# Substitutions at a Nanobody Interface with a DUF6916 Domain

The target was a DUF6916 domain-containing protein from *Paenibacillus*, and the binder was a nanobody of 121 residues. Every structure and outcome here was computed, not measured: effects on binding were judged from predicted models of the complex and from how favorably their interfaces were rated. Whether any of these designs binds in reality is unknown.

Target sequence: MRADSFSSFHGALHTGFKVLLEESEAELILIEAKDTGTSPDYEQFSLLFAGPPEPFFPQQIYLFQHPQLGELHLFTVPVGKNPEGFLYEVIFSRPLAAQ

Starting nanobody sequence: EVQLVESGGGLVQAGGSLRLSCAASGRTESIYETGWFRQAPGKERTFVARINVDFDSTYYADSVKGRFTISRDNAKNTVYLQMNSLKPEDTAIYYCAARALLSYSSLAEYWGQGTQVTVSS

Modelled complex:
């Protein structure tokens, strides 16, 4: 199961993810995928998503839907704000294991 | 355009303190994150600390937790790094960096020129 790999997200750069709340949804655009730490035993990368001024997504796990990556549950942290909307960060940090 | 100027570096004895400043100028309203990085001679630049402008959150490298504090003033154009209990291992050029969201999906990154910190034993 590789839908949440760095390469999968990198391939989805500049595409929209539908992100669901109880009674609302928004499109967040993946605008950056950055490898933030690679070692022989460990993978760490971050994602930045741009979202509209409404709704606001507080720090929480949300359901993301993408045509190519399917459904993902991502721990999402607001990190930026301007008049056009919000910026959110998702960090992955995990051991590298062969299957 | 955004310009960043670091100040406050210098020579200090081990156990001492310094405060670095990073003054931002130009079109600073889109900056969402400012941080400090350092580069020791012959080594790669490494993360020290960062602060998110609108979300009262700070992050530190493990090597500086409890000794360094990042903060900003109410005007949001200057970010500080208070460095206490300095060790010779903290000797490096310290760089300020800022990240900006210029439009809905457009990012920019700005760097200062660096300020030298030297901690003598």
């Amino acid at each position: 199961m590789r839908a949440d790999s760095f390469s999968s997200f990198h391939g989805a750069l500049h595409t929209g993810f539908k992100v669901l709340l109880e009674e609302s949804e928004a499109e967040l655009i993946l605008i950056e995928a950055k490898d933030t730490g690679t070692s022989p035993d460990y993978e760490q990368f971050s994602l930045l998503f741009a979202g509209p001024p409404e709704p606001f997504f507080p720090q929480q796990i949300y359901l993301f839907q993408h045509p190519q990556l399917g459904e993902l549950h991502l721990f999402t942290v607001p990190v930026g704000k301007n008049p056009e909307g919000f910026l959110y960060e998702v960090i992955f940090s995990r051991p590298l294991a062969a299957q | 355009e955004v310009q960043l100027v670091e100040s406050g570096g210098g020579l200090v004895q081990a156990g001492g303190s310094l405060r670095l400043s990073c003054a931002a100028s130009g079109r600073t309203e889109s900056i969402y994150e400012t941080g400090w990085f350092r580069q020791a001679p012959g080594k790669e630049r490494t993360f020290v600390a960062r602060i998110n402008v609108d979300f009262d959150s700070t992050y530190y490298a493990d090597s500086v937790k409890g000794r360094f504090t990042i903060s900003r003033d109410n005007a949001k154009n200057t970010v500080y790094l208070q460095m206490n209990s300095l060790k010779p291992e903290d000797t490096a050029i310290y760089y300020c960096a800022a990240r900006a969201l210029l439009s809905y999906s457009s990012l920019a990154e700005y760097w200062g020129q660096g300020t030298q910190v030297t901690v003598s034993s």

## The site

The modelled site lay mostly on target strands, with loop residues P52, F56 and E84 at its edges. It mixed two kinds of surface. Target I29, I31, L48, V79, F86 and L87 offered hydrophobic side chains, while E32, K34, K81 and E89 carried charge.

All three binder loops took part. In CDR1, Y32 packed on target V79, G80 and L87. In CDR2, R50 formed a salt bridge with target E89, N52 packed on V79, D54 lay against K81, and F55 covered F56, P78, V79, G80 and F86. In CDR3, R99 formed a salt bridge with target E32, and L101, Y104, S105 and L107 made further contacts.

Each design below was built on the parent sequence, meaning the best sequence found up to that point.

## Design 1: D54E

Binder D54, in CDR2, packed on target K81 in the parent sequence. The substitution D54E kept the negative charge and lengthened the side chain.

The change was predicted to weaken binding greatly, and the parent sequence was retained. The model gave no reliable placement for E54, so its new contacts could not be read. Since the charge was unchanged, the added length was the likely difficulty.

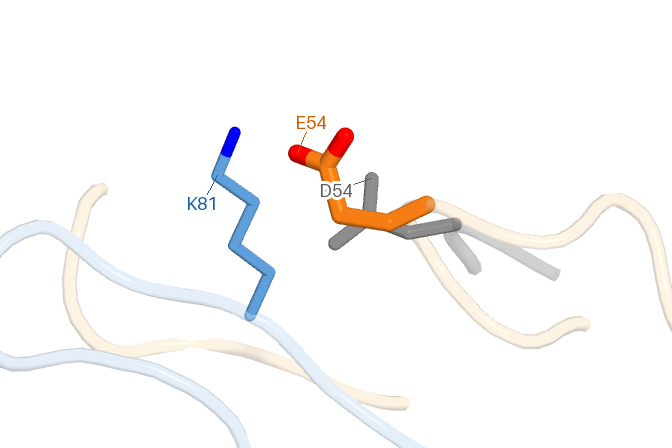
Close-up of D54E beside target K81, with the old side chain in gray, the new one in orange and the target residue in blue. Throughout, dashed lines are the polar contacts of just the one model drawn; a bond that most other predictions lack is treated as absent in the text.

## Design 2: F55W + R99N

Two loops were altered together. In CDR2, F55 packed on target F56, P78, V79, G80 and F86, and F55W replaced it with a larger aromatic. In CDR3, R99 formed a salt bridge with target E32, although it also lay near the like-charged K34. R99N removed that positive charge.

Binding was predicted to be much weaker, so neither substitution was kept. No dependable pose was obtained for either new residue. Loss of the charge pairing with E32 was a plausible contributor, but the pair did not show how much each substitution mattered.

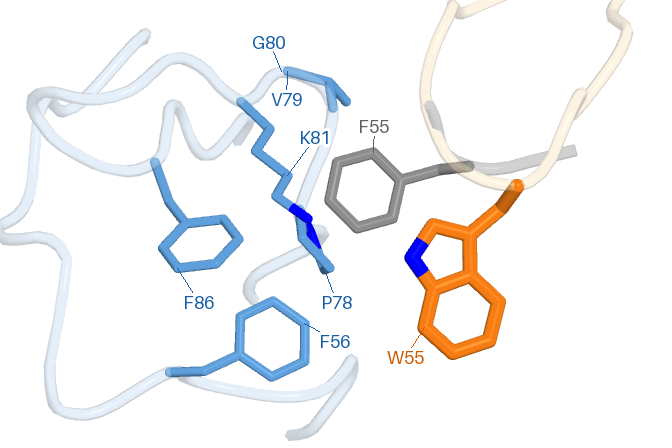
Close-up of F55W, laid onto the earlier design's pose, with target F56, P78, V79, G80, K81 and F86.

## Design 3: R99T + S105A + L107W

All three substitutions fell in CDR3. R99 held the salt bridge with target E32, S105 packed on I31, and L107 packed on I31 and E32. R99T replaced the charged side chain with a short polar one, S105A removed a hydroxyl, and L107W introduced a much bulkier group.

This design too was predicted to weaken binding severely, and the parent sequence stood. The modelled complex was too uncertain to assign new contacts. The missing positive charge at position 99 may have contributed, as may the bulk of W107, but the three effects could not be separated.

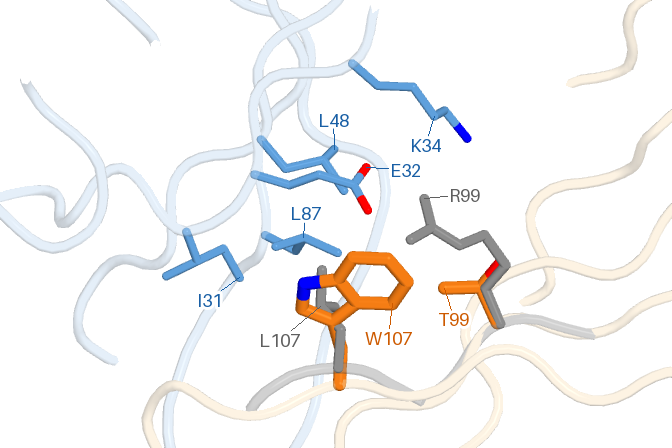
Close-up of R99T and L107W, laid onto the earlier design's pose, with target I31, E32, K34, L48 and L87.

## Design 4: Y32S

In CDR1, binder Y32 packed on target V79, G80 and L87. Y32S exchanged this large aromatic side chain for a small polar one.

A large loss of predicted binding followed from this single substitution, which was not carried forward. S32 had no trustworthy placement in the model. The likeliest reason was size: serine is too small to replace the surface that tyrosine offered to V79 and L87.

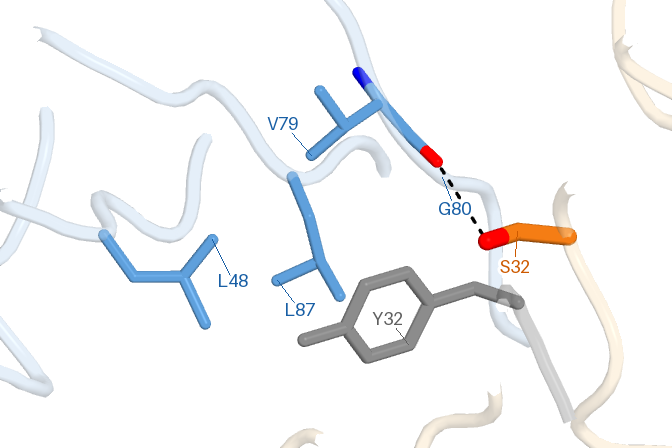
Close-up of Y32S with target L48, V79, G80 and L87.

## Design 5: R50I + N52F + L107W

Two CDR2 residues and one CDR3 residue changed here. R50 formed a salt bridge with target E89, N52 packed on V79, and L107 packed on I31 and E32. R50I removed a positive charge, N52F replaced a polar side chain with an aromatic one, and L107W added bulk.

The combination was predicted to weaken binding by a wide margin, leaving the parent sequence in place. None of the three new residues could be positioned with confidence. Isoleucine cannot form a salt bridge with E89, which may explain part of the loss, though the design did not isolate that effect.

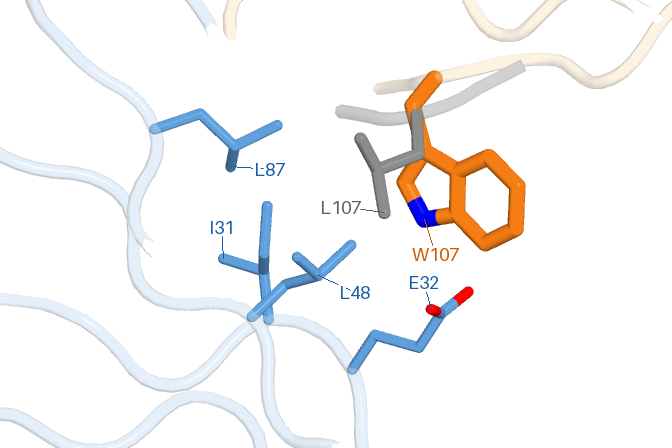
Close-up of L107W, laid onto the earlier design's pose, with target I31, E32, L48 and L87.

## Design 6: F55E + Y104F

F55, in CDR2, packed on target F56, P78, V79, G80 and F86. Y104, in CDR3, packed on I29 and G51, and its side chain formed a hydrogen bond to the backbone of E27. Its own backbone formed another to E84. F55E put a negative charge in place of an aromatic ring, whereas Y104F removed only a hydroxyl.

Predicted binding fell sharply, and both substitutions were dropped. No interpretable contacts emerged for E55 or F104. A charged side chain suits a largely hydrophobic patch poorly, and F104 could no longer make the side-chain hydrogen bond; either loss may have mattered.

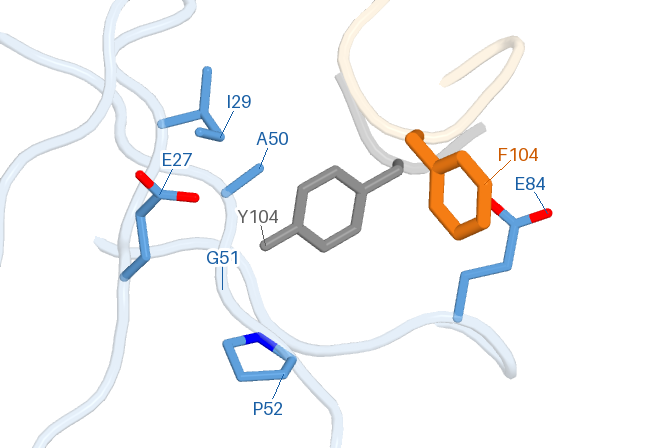
Close-up of Y104F with target E27, I29, A50, G51, P52 and E84.

## Design 7: Y32P + F55Y

The two aromatic residues facing target V79 and G80 were replaced together. Y32P removed the CDR1 ring that also touched L87. F55Y kept the CDR2 ring, which also packed on F56, P78 and F86, and added a hydroxyl.

The pair was predicted to weaken binding greatly, so the parent sequence remained the starting one. The model did not settle on a credible arrangement for either residue. Loss of the aromatic surface at position 32 was a likely factor, while the separate effect of F55Y remained unknown.

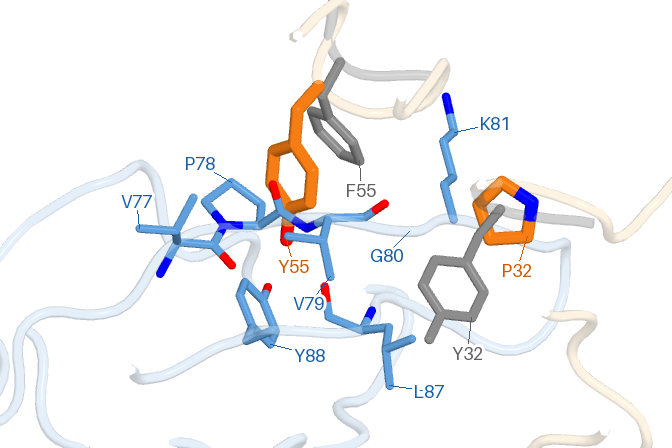
Close-up of Y32P and F55Y, laid onto the earlier design's pose, with target V77, P78, V79, G80, K81, L87 and Y88.

## Design 8: S57G + L101R + L107V

S57, in CDR2, had no steady contact with the target. In CDR3, L101 packed on target N82 and formed a backbone hydrogen bond to it, while L107 packed on I31 and E32. The substitutions removed a side chain at 57, introduced a positive charge at 101 and shortened the aliphatic group at 107.

Together they were predicted to strengthen binding greatly, and all three entered the new parent sequence. R101 formed a hydrogen bond with target N82 and packed on N82 and L87, V107 packed on L48, and G57 remained without steady contact. Elsewhere, binder E109 gained a salt bridge with K34, and Y104 gained packing on A50 and E84 but lost I29. Y32 no longer packed on G80. The added polar and charged contacts plausibly helped, but credit belonged to the set.

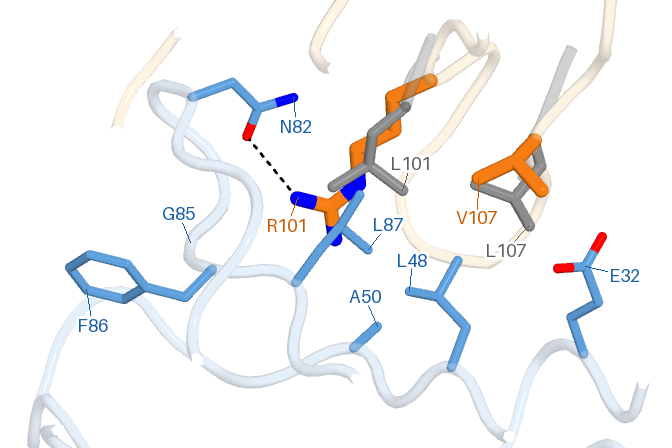
Close-up of L101R and L107V with target E32, L48, A50, N82, G85, F86 and L87.

## Design 9: D54P

In the new parent sequence, D54 still packed on target K81, and its side chain also formed a hydrogen bond to the K81 backbone. D54P replaced this acidic CDR2 residue with an uncharged, conformationally restricted one.

The substitution was predicted to weaken binding greatly and was not retained. P54 could not be placed reliably. Proline offers neither the negative charge nor a side-chain hydrogen bond, a likely reason for the loss.

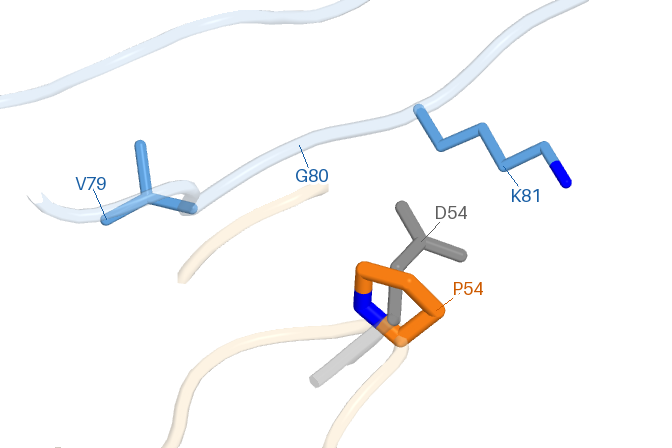
Close-up of D54P, laid onto the earlier design's pose, with target V79, G80 and K81.

## Design 10: S106T

S106, in CDR3, came only marginally near target I31. S106T added a methyl group and kept the hydroxyl.

Predicted binding was essentially unchanged, and the parent sequence was kept. T106 made the same marginal approach to I31. A small change at the edge of the contact surface would be expected to have little effect.

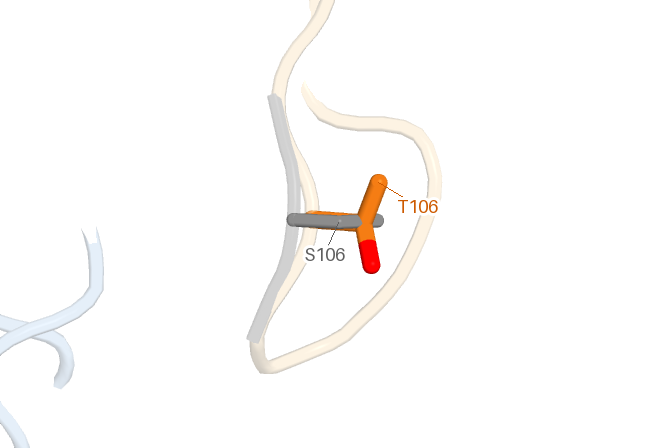
Close-up of S106T, with no target residue near enough to be drawn.

## Design 11: R101W + S105T

Both substitutions lay in CDR3. R101 formed a hydrogen bond with target N82 and packed on N82 and L87, while S105 made only slight contact with I31. R101W exchanged a charged chain for a large aromatic, and S105T added a methyl group.

The pair was predicted to leave binding about level with the parent sequence, which therefore stayed unchanged. W101 packed on N82, G85, F86 and L87, and T105 packed on I29 and I31. Y32 regained packing on G80, but N52 lost its packing on V79, D54 its hydrogen bond to the K81 backbone, and Y104 its packing on A50. The new hydrophobic contacts may have been offset by these losses and by that of the N82 hydrogen bond.

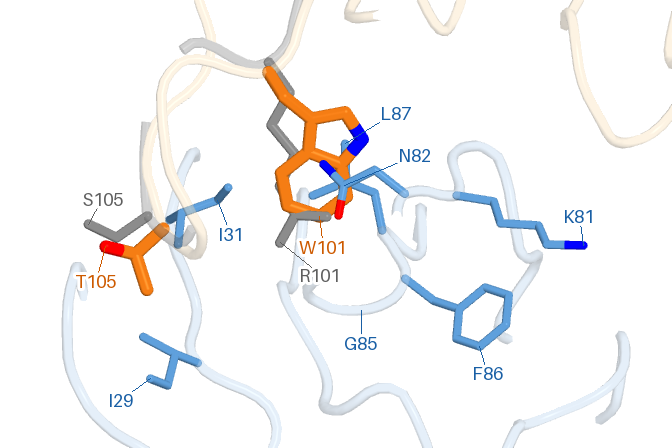
Close-up of R101W and S105T with target I29, I31, K81, N82, G85, F86 and L87.

## Design 12: E33A + S105T

Binder E33, in CDR1, lay close to target E89, which carries the same charge. S105, in CDR3, made slight contact with I31. E33A removed the acidic group, and S105T was introduced alongside it.

This design was predicted to strengthen binding, and both substitutions joined the parent sequence. A33 made no steady contact, while T105 packed on target I29 and I31. N52 lost its packing on V79, and D54 its hydrogen bond to the K81 backbone. Relief of the repulsion near E89 and the extra packing by T105 were both plausible causes, not separated here.

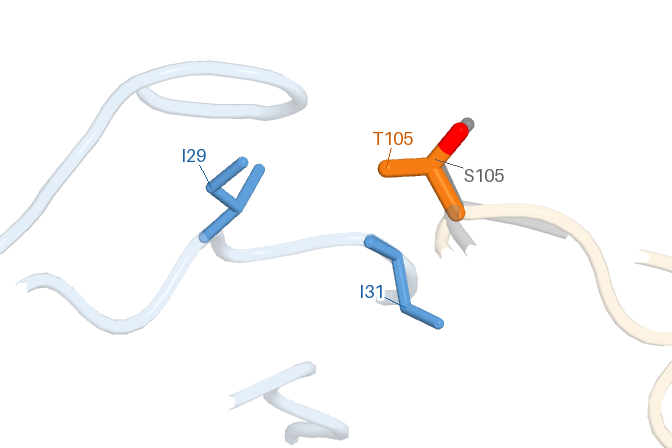
Close-up of S105T with target I29 and I31.

## Design 13: R99Y + S103T + Y104H

Three CDR3 residues changed. R99 formed its salt bridge with target E32, and S103 lay at the margin of E84. Y104 packed on A50, G51, P52 and E84, with a side-chain hydrogen bond to the G51 backbone and a backbone hydrogen bond to E84. R99Y removed a positive charge, S103T added a methyl group, and Y104H substituted a smaller, more polar ring.

A severe weakening of binding was predicted, and the parent sequence was preserved. The new residues had no dependable positions. Loss of the charge at 99 was again a reasonable partial explanation, though the contribution of H104 could not be distinguished.

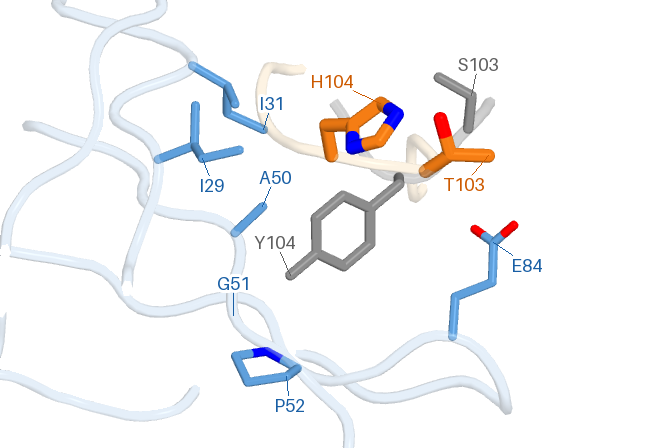
Close-up of S103T and Y104H, laid onto the earlier design's pose, with target I29, I31, A50, G51, P52 and E84.

## Design 14: R99N

R99 was next replaced alone. In the parent sequence it formed a salt bridge with target E32 while lying near K34. Asparagine is polar but uncharged.

This one substitution was predicted to weaken binding greatly, and R99 was retained. N99 had no confident placement. The likely reason was the lost charge pairing with E32; proximity to the like-charged K34 did not make removal of the arginine favorable.

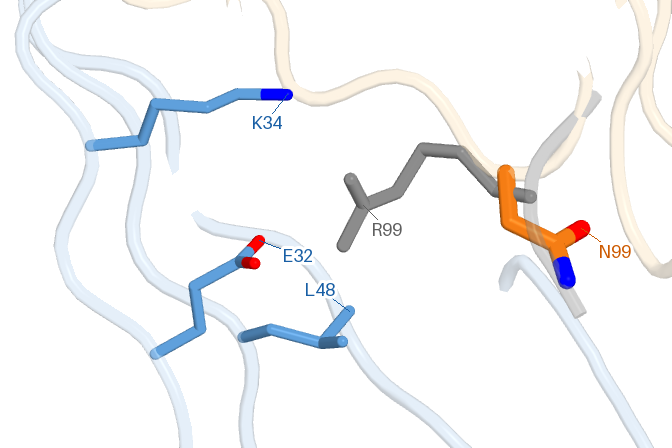
Close-up of R99N with target E32, K34 and L48, laid onto the earlier design's pose.

## Design 15: N52L

N52, in CDR2, made only slight contact with target V79 in the parent sequence. N52L replaced its polar side chain with an aliphatic one.

The substitution was predicted to strengthen binding and was carried forward. L52 packed on V79, and D54 regained its hydrogen bond to the K81 backbone. A hydrophobic side chain probably suited the neighboring valine better than asparagine did.

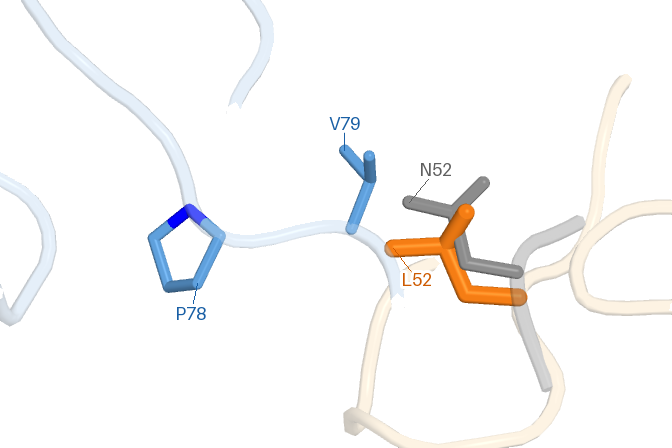
Close-up of N52L with target P78 and V79.

## Design 16: D54E + Y59Q + Y104P

In CDR2, D54 packed on target K81 and formed a hydrogen bond to its backbone, while Y59 only grazed V77. In CDR3, Y104 packed on A50, G51 and E84 and formed a side-chain hydrogen bond to the G51 backbone. D54E lengthened the acid, Y59Q removed a ring, and Y104P removed both ring and hydroxyl.

The trio was predicted to weaken binding, and the parent sequence was kept. E54 still packed on K81 but lost the hydrogen bond, Q59 had no steady contact, and P104 packed only on E84. T105 also lost I29. The smaller contact surface at 104 was a likely contributor, although the three substitutions were not tested apart.

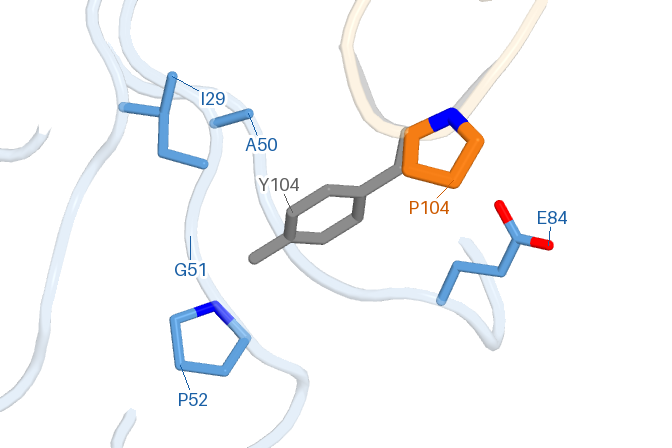
Close-up of Y104P with target I29, A50, G51, P52 and E84.

## Design 17: S103D + S106F

Two peripheral CDR3 residues were altered. S103 lay at the margin of target E84, and S106 near I31. S103D introduced a negative charge, and S106F a large aromatic ring.

Binding was predicted to be weaker, and neither substitution was adopted. D103 remained at the edge of E84, and F106 had no steady contact. Placing an acid near E84 may have been unfavorable, but the contacts did not settle which substitution caused the loss.

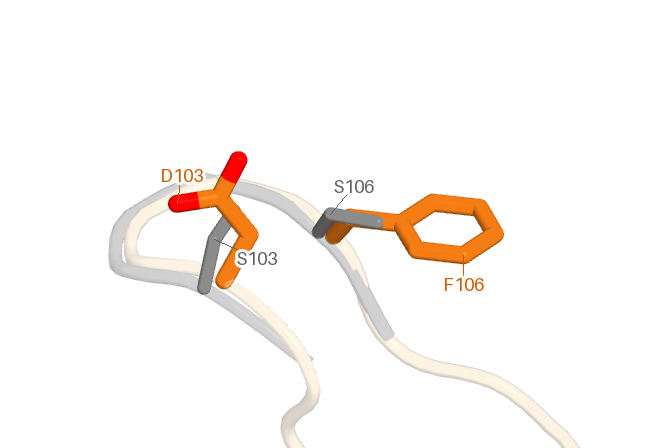
Close-up of S103D and S106F, with no target residue near enough to be drawn.

## The final sequence

The best design was the parent sequence established by N52L. It carried E33A, N52L, S57G, L101R, S105T and L107V relative to the start, and was predicted to bind far more strongly.

Final nanobody sequence: EVQLVESGGGLVQAGGSLRLSCAASGRTESIYATGWFRQAPGKERTFVARILVDFDGTYYADSVKGRFTISRDNAKNTVYLQMNSLKPEDTAIYYCAARARLSYTSVAEYWGQGTQVTVSS

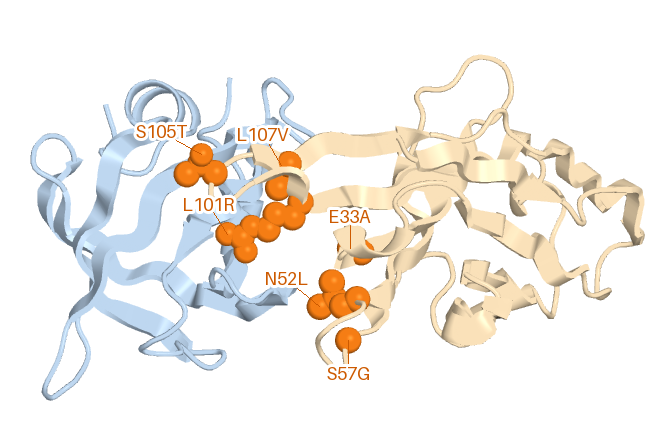
The whole final complex, with the target in pale blue, the binder in pale orange and the side chains that differ from the start as orange spheres.

## What this target wants from a binder

The predictions favored a binder that matched the target's charges while covering its hydrophobic strands. At position 99, arginine opposite target E32 was the clearest requirement: R99N alone was heavily penalized, and every other design lacking R99 also fared badly. R50 opposite E89 and E109 opposite K34 formed the other salt bridges, but R50 was replaced only within a failed trio and E109 was never tested.

Position 32 favored a large aromatic against V79 and L87, as the loss with Y32S showed. F55 covered the broadest hydrophobic patch. Tryptophan, tyrosine and glutamate there all appeared in failed designs, but always with another substitution, so keeping phenylalanine is the cautious choice. Leucine at 52 was favored on its own; phenylalanine there was tried only in a failed combination.

Position 54 favored aspartate beside K81. Proline and the longer glutamate each failed alone, so negative charge by itself was not enough. Y104 combined ring packing with a hydrogen bond to the target backbone, and its replacements appeared only in weaker designs, never alone.

Other preferences were less certain. R101, V107 and G57 arrived together, as did A33 and T105. W101 was roughly tolerated alongside T105, whereas W107 appeared only in failed trios. At the margin, S106T was neutral. The predictions advise against removing the charge at 99, shrinking the aromatic at 32 or altering D54, and urge caution about adding acids near target E84 or E89.